# Mutations in a minibinder against a Pseudomonas tetratricopeptide repeat protein

The binder covers a mostly helical surface of a tetratricopeptide repeat protein from an unclassified Pseudomonas, where aromatic and aliphatic side chains lie beside a few charged ones. Two helices of the 91-residue minibinder supply most of the contacts.

Target sequence: MVCPHFSTAQNVWVYNDLGFYLAEGGRDELALKFYRGVEAVGKRTVLMLNIADSLWRLDRRDEAQRYYSQYRDAMSADGKAQKIPRRVVERSAIQGMKN

Starting binder sequence: MSESELERLLRRFGEMILRIVPILLSLSEESADEVIEAVARFFSKVSGVPEEFLYRKIAEAYLGAKYGGKPQLDVDEFVEEAAEAYRRARR

The predicted pose of the binder on its target:
Amino acid sequence: MVCPHFSTAQNVWVYNDLGFYLAEGGRDELALKFYRGVEAVGKRTVLMLNIADSLWRLDRRDEAQRYYSQYRDAMSADGKAQKIPRRVVERSAIQGMKN
Amino acid sequence: MSESELERLLRRFGEMILRIVPILLSLSEESADEVIEAVARFFSKVSGVPEEFLYRKIAEAYLGAKYGGKPQLDVDEFVEEAAEAYRRARR
Repeated sequence: MVCPHFSTAQNVWVYNDLGFYLAEGGRDELALKFYRGVEAVGKRTVLMLNIADSLWRLDRRDEAQRYYSQYRDAMSADGKAQKIPRRVVERSAIQGMKN
Repeated sequence: MSESELERLLRRFGEMILRIVPILLSLSEESADEVIEAVARFFSKVSGVPEEFLYRKIAEAYLGAKYGGKPQLDVDEFVEEAAEAYRRARR
């Protein structure tokens, strides 16, 4: 039996979903570890939102703002601006946002 | 939740558990346990299946793979057992 090294690049959606389960299960810091691994091997629009939400809940708002901005920009560039959640619009606003 | 919606959800849980196992094997035992606990908590929250049942099934799949070479989890059997656990908890 051969068990090759597990590659985050080949399992991006599993890692992203697992991070989400962890975050919703009350473990945002642990979730970020999995999300960071996914981020290192490939960019994903939904990953930016998940990272931002976890950072926000952990009160790391400056970091969260940067990820919310990346999500907003990616959704707009893909023609999906109408699907951007209100919290993203509010939390990504650079002008006047000092937390 | 209808019985068919629950069955579809539980089948997705079973399939996801099997996909998570390789990730769990890459972690320390302490970290793997933390992940299993949080996943079981989330799955329980969204399904109503008892958390302890879910924790046990995920842990069994993990330990089966770790020490026995393959996950100890059959998705069809898992769905049937999880649905029964759900029904017992609602009595």

All structures are computed, and the effects on binding are estimates that no experiment has tested. Every mutation is in the binder, and each variant is built from and compared with the incumbent, the best design so far.

## M16V

M16V, in the first helix, leaves computed binding about level. Valine keeps the methionine's contact with target Y21, so a shorter nonpolar side chain appears adequate here. Elsewhere, binder A38 and F42 pick up target G25 and F20, respectively, while binder L27 loses target F34. The starting design remains the incumbent.

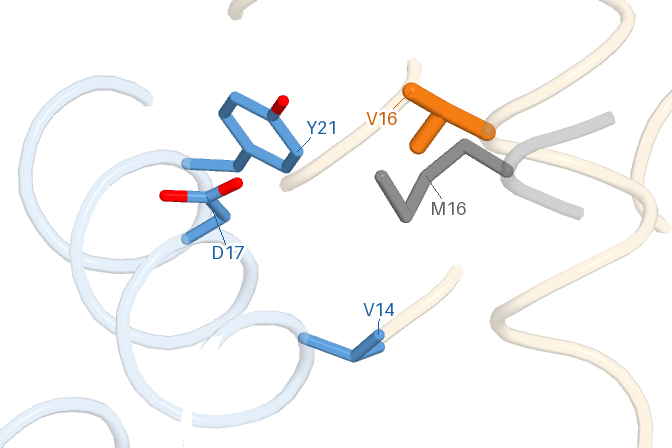
M16V near target V14, D17 and Y21, with the old side chain in gray, the new one in orange and target residues in blue. In every panel, a dashed line is a polar contact in that particular model; the description keeps to bonds found in a majority of the models.

## I23H

I23H is predicted to weaken binding. The isoleucine, on the first helix, nestles among target V14, Y15, L18 and F34, and a polar imidazole probably suits this hydrophobic cluster poorly. The variant cannot be placed reliably on the target, so the histidine's contacts are unknown.

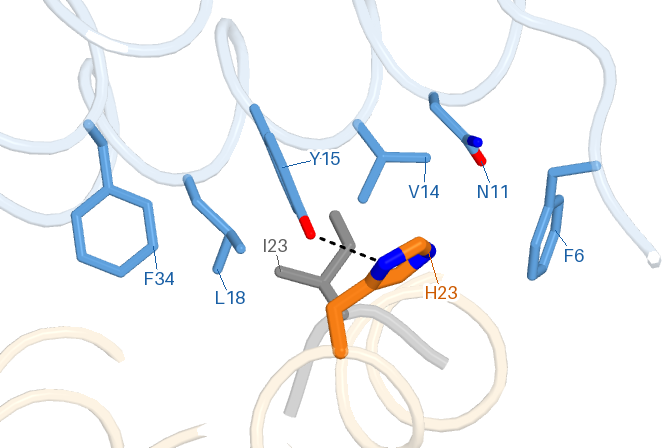
I23H with target V14, Y15, L18 and F34.

## R19N and V35L

With R19N and V35L together, computed binding goes down sharply. In the incumbent, R19 lies against target V14, and V35, on the second helix, meets target L18, L22 and F34. Asparagine offers less nonpolar surface than arginine's long stem, and leucine may crowd the valine's space. The modeled arrangement is uncertain, and either mutation could be responsible.

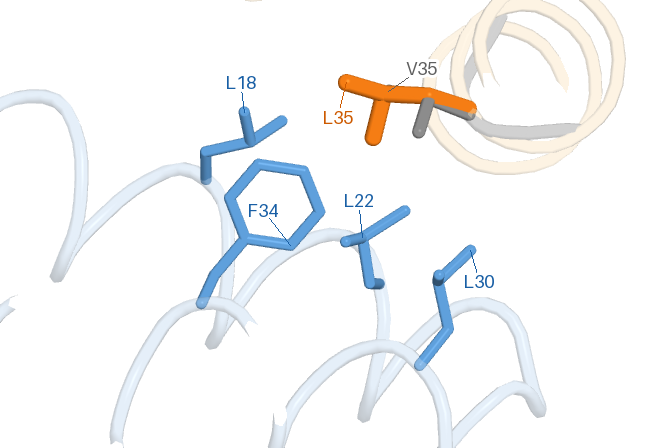
V35L, overlaid on the earlier design's pose, near target L18, L22, L30 and F34.

## I20L

The I20L variant is inferior by the score. Isoleucine at this first-helix position rests on target L18, whereas the variant has no dependable placement. The two side chains are equal in size and similarly hydrophobic, which suggests that the position of the branch matters.

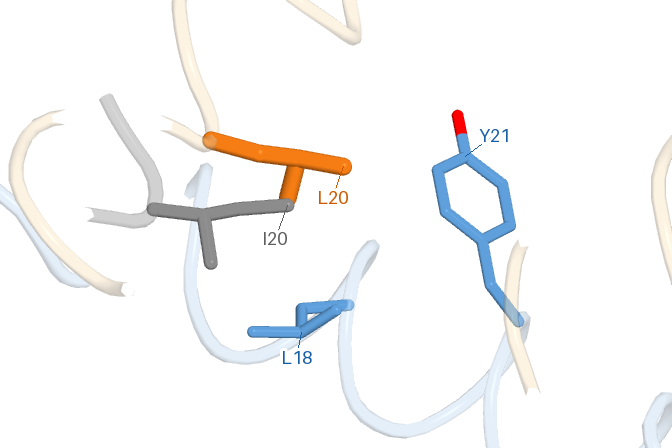
I20L beside target L18 and Y21.

## F42L and K45L

F42L with K45L is expected to hurt binding considerably. On the second helix, F42 lies against target Y21 and E24, and K45 donates a hydrogen bond to the backbone of target E24. Leucine supplies neither an aromatic face nor a side-chain donor. Both losses may contribute, but the modeled complex is too uncertain to show what replaces them.

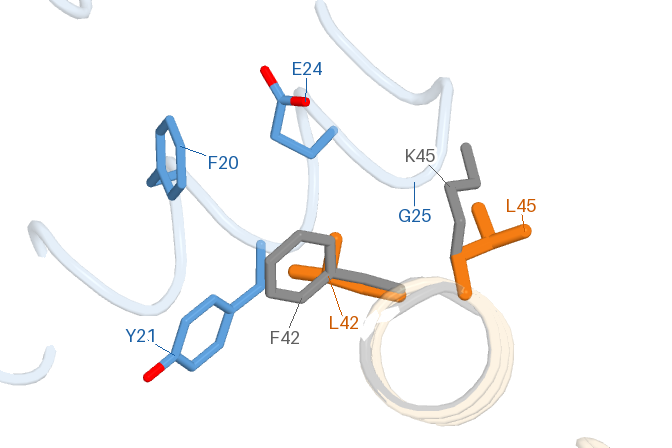
F42L and K45L, superimposed on the earlier design's pose, with target F20, Y21, E24 and G25.

## K45H

Computed binding goes down with K45H alone. Histidine is shorter than lysine and mostly uncharged, so it may fail to reach the backbone of target E24 or to complement that residue's negative charge. No reliable pose is available to check this.

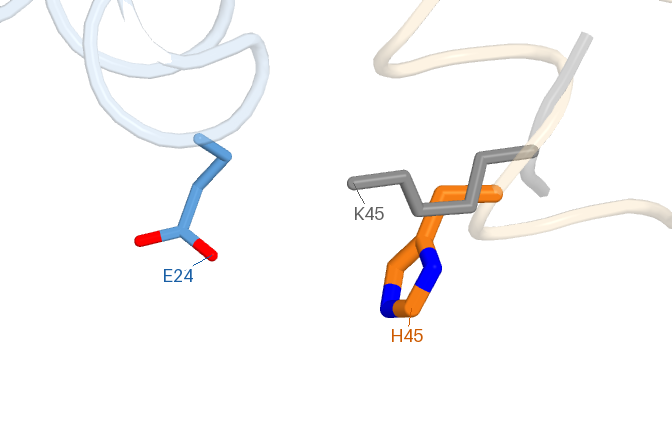
K45H next to target E24.

## E34V

E34V makes no appreciable difference to predicted binding. The second-helix glutamate gives up its salt bridge with target R27, and valine instead makes nonpolar contact with target R27 and L30. Binder F42 also gains target F20. The salt bridge thus seems replaceable, but the incumbent stays.

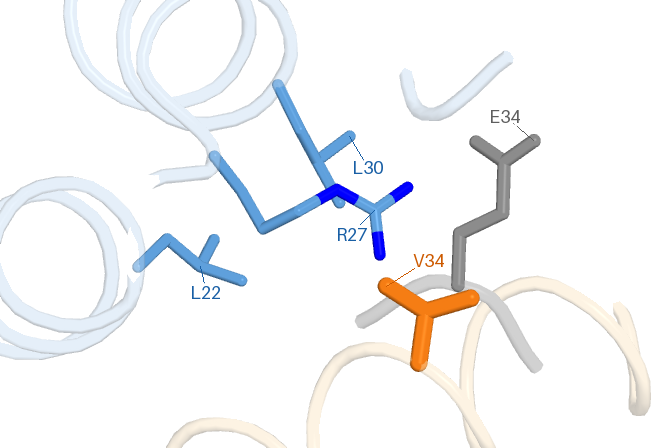
E34V with target L22, R27 and L30.

## V39W

V39W is predicted to weaken binding greatly. The valine, on the second helix, only grazes target L18, Y21 and L22, which might suggest room to fill. The variant has no trustworthy placement, however, and the gap is probably much too small for an indole ring.

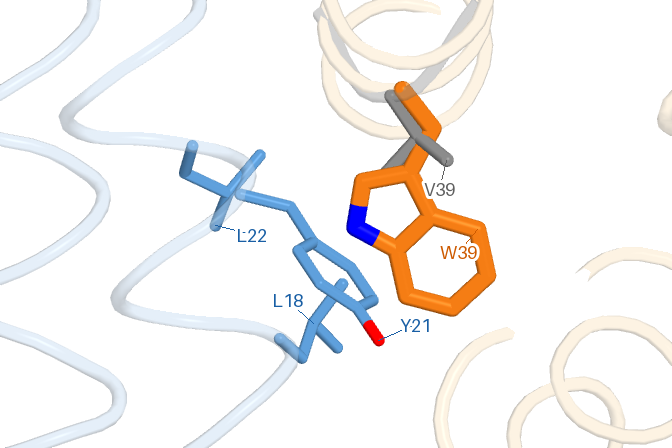
V39W, laid over the earlier design's pose, among target L18, Y21 and L22.

## I23K and F42V

The combination of I23K and F42V is far inferior by the score. Lysine brings a charge to the position facing target V14, Y15, L18 and F34, while valine removes the ring that meets target Y21 and E24. Either could be costly, and the uncertain pose does not distinguish them.

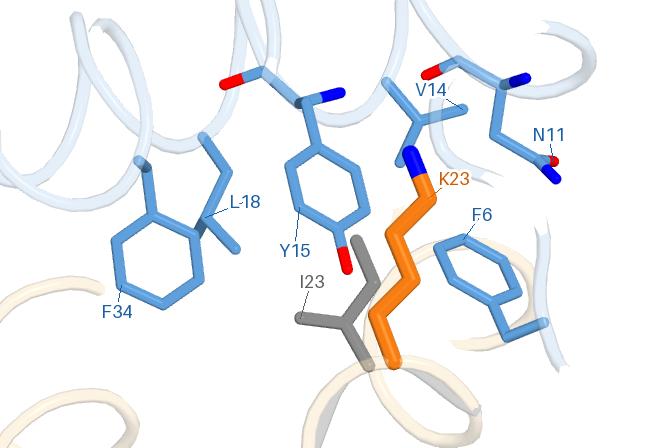
I23K, overlaid on the earlier design's pose, with target V14, Y15, L18 and F34.

## E34K and V39L

E34K together with V39L is expected to hurt binding. Lysine replaces the salt-bridge partner of target R27 with a like charge, and leucine adds bulk near target L18, Y21 and L22. Since E34V is tolerated, repulsion or crowding is a likelier cause than the missing bridge alone, though the variant's placement is unresolved.

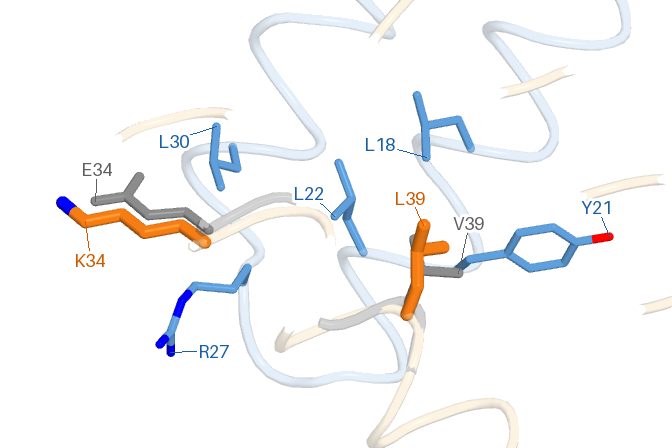
V39L and E34K near target L18, Y21, L22, R27 and L30.

## F13W

F13W is predicted to strengthen binding greatly, and this variant becomes the incumbent. Neither phenylalanine nor tryptophan at this first-helix position touches the target consistently, so direct contacts do not explain the gain. The larger ring may act within the binder, perhaps by adjusting how its helices sit. In the new incumbent, binder I20 and V39 both lie against target Y21.

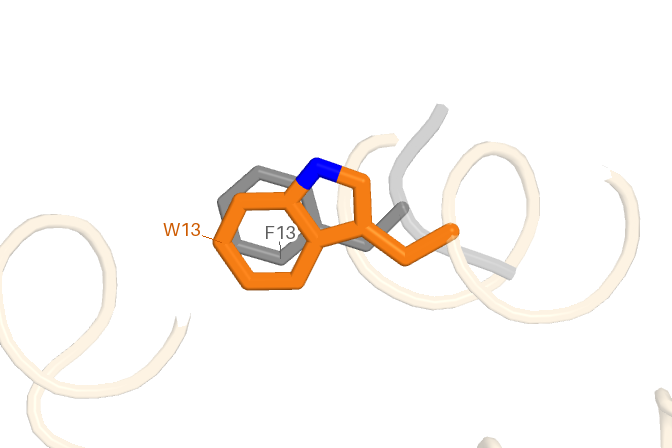
F13W, with no target residue close enough to be drawn.

## M16L and K45N

Computed binding falls steeply with M16L and K45N. In the incumbent, M16 touches target D17 and Y21, but leucine retains only Y21. Asparagine loses the lysine's hydrogen bond to the backbone of target E24 and finds no lasting partner. Binder I20 and V39 also part from target Y21. The result agrees with K45H in favoring lysine, although M16L may share the cost.

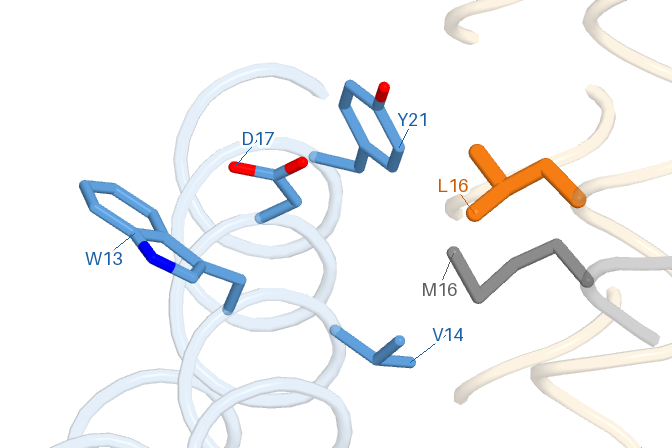
M16L with target W13, V14, D17 and Y21.

## F42R and F43M

F42R with F43M is predicted to weaken binding. Arginine keeps target Y21 and forms a salt bridge with target E24, but loses the phenylalanine's contact with target F20. Methionine fails to hold the contact that neighboring F43 makes with target Y21.

Binder I20 and V39 lose that tyrosine too, while A38 shifts toward it from target R27 and binder S31 gains target L30. The new charge pair apparently cannot offset the loss of two aromatic rings and the accompanying rearrangement.

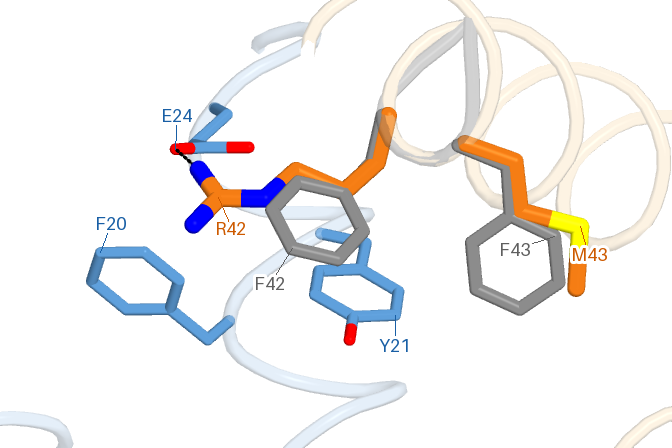
F42R and F43M near target F20, Y21 and E24, with the old binder superimposed on the new pose.

## E34Y and R41P

Pairing E34Y with R41P gives a variant that is much inferior by the score. Tyrosine cannot form the salt bridge with target R27, and proline cannot make the arginine's hydrogen bond to the backbone of target G25. Proline may also distort the second helix, making it the stronger suspect, but the mutations are not separated and the pose is unreliable.

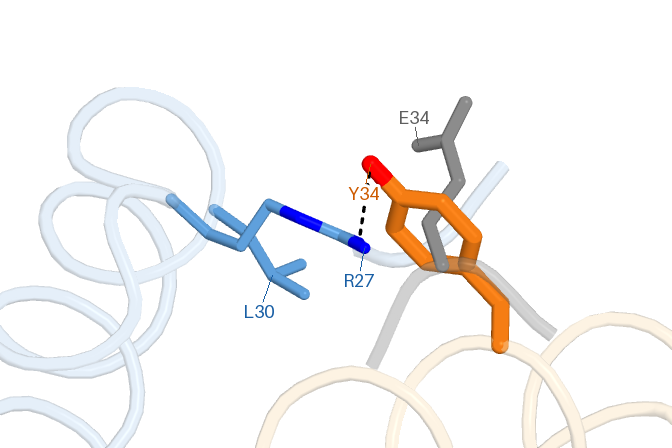
E34Y beside target R27 and L30.

## M16V and R19I

Computed binding goes down when M16V is combined with R19I. Isoleucine preserves the arginine's contact with target V14 without adding others. Valine loses target D17 and only brushes target Y21, which binder I20 also leaves. M16V alone is neutral in the starting design, so the cost could come from R19I, from the pairing, or from a greater need for methionine once F13W is present.

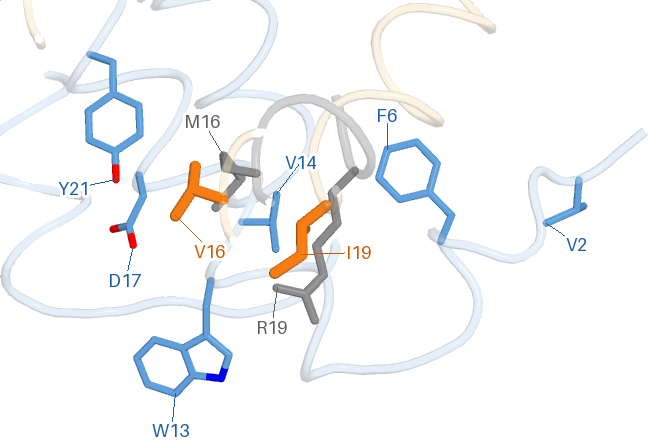
R19I and M16V with target F6, W13, V14, D17 and Y21.

## A38H and F43V

A38H and F43V together are expected to hurt binding severely. The small A38, on the second helix, sits against target L22 and R27, where histidine may not fit. Valine removes the F43 ring that meets target Y21. With no convincing pose for the variant, crowding and lost contact both remain possible causes.

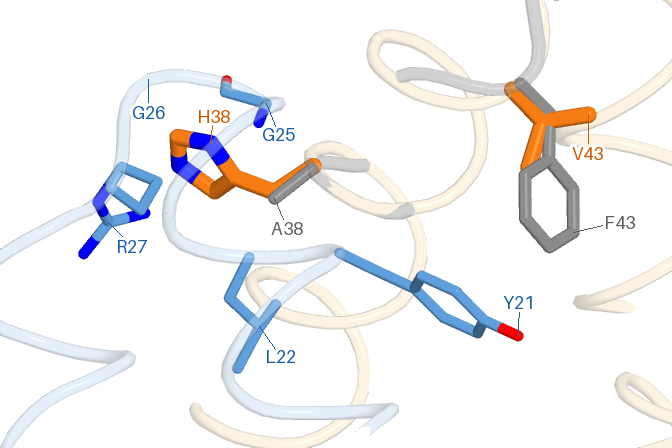
A38H and F43V, laid over the earlier design's pose, near target Y21, L22, G25 and R27.

## E34H and V35D

With E34H and V35D, computed binding is essentially unchanged. Histidine only skims target R27, but aspartate takes over the salt bridge, giving up the valine's contacts with target L22 and F34. Binder L24 gains target L18, and binder I20 loses target Y21. These exchanges seem to balance, indicating that position 35 need not always be hydrophobic. Neither mutation is carried forward.

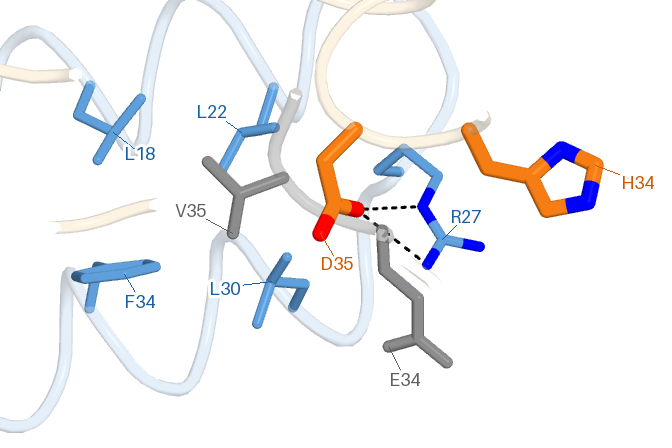
V35D and E34H with target L18, L22, R27, L30 and F34.

## R19L and P22E

R19L with P22E is superior by the score and becomes the incumbent. Where arginine touches only target V14, leucine reaches target F6, W13 and V14. The glutamate also lies against target F6, whereas the proline has no persistent partner.

The first helix thus covers more aromatic surface, which suits leucine well. Removing a proline may also make that helix more regular. The gain belongs to the pair, since neither mutation is tested alone.

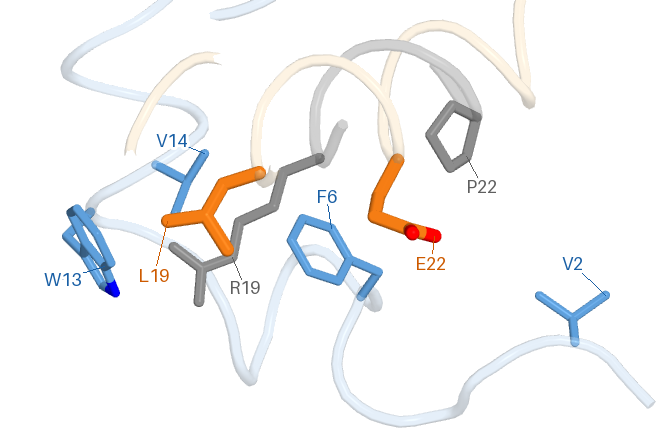
R19L and P22E near target V2, F6, W13 and V14.

## I23Q and R41Q

I23Q with R41Q is predicted to weaken binding substantially. I23 now contacts target F6, Y15, L18 and F34, an unpromising setting for a polar amide. R41Q removes a positive charge close to target R27 but also puts the hydrogen bond to the backbone of target G25 at risk. The variant's placement is uncertain, and any relief of repulsion appears to be outweighed.

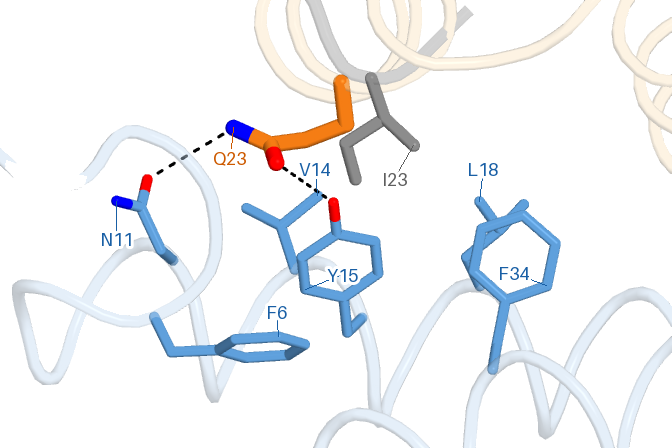
I23Q among target F6, V14, Y15, L18 and F34.

## The final design

The best design carries F13W, R19L and P22E. Its computed binding is far above that of the starting design, and its interface is modeled with confidence.

Final binder sequence: MSESELERLLRRWGEMILLIVEILLSLSEESADEVIEAVARFFSKVSGVPEEFLYRKIAEAYLGAKYGGKPQLDVDEFVEEAAEAYRRARR

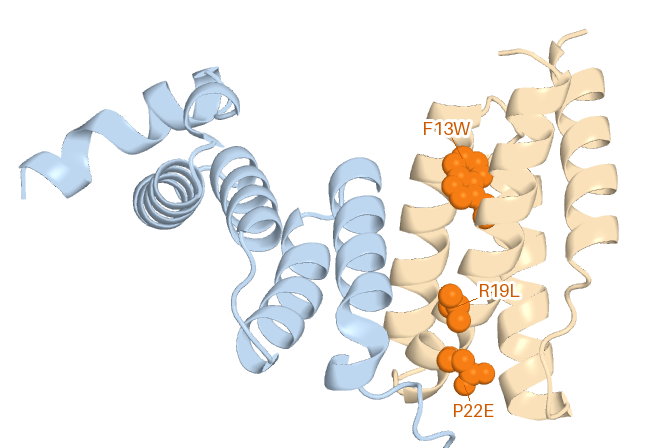
The final complex, with the target in pale blue, the binder in pale orange and the side chains that differ from the start as orange spheres.

## What this target wants from a binder

The predictions favor well-fitted nonpolar side chains on the first helix. Binder I23 occupies the cluster of target F6, Y15, L18 and F34, and every variant with a polar or charged replacement fares worse. Binder I20, against target L18 and Y21, is preferred to leucine. Binder L19 and E22, introduced together, extend coverage to target F6 and W13. Tryptophan at binder position 13 brings the largest predicted gain despite lacking a consistent target contact.

Target Y21 is central, meeting binder M16, I20, V39, F42 and F43. The predictions favor retaining both phenylalanines and keeping A38 and V39 small, although among these four positions only 39 is tested alone. Methionine is the safer choice at position 16, with valine tolerated in the starting design.

At the polar edge, the models favor keeping binder R41, which hydrogen-bonds to the backbone of target G25, and probably K45, although its bond to the backbone of target E24 is not among the final contacts. The region facing target R27 is more permissive, accepting valine at binder position 34, or histidine there with aspartate at 35. The changes to avoid are polarity at position 23, bulk at 38 and 39, loss of the rings at 42 and 43, and probably proline within the second helix.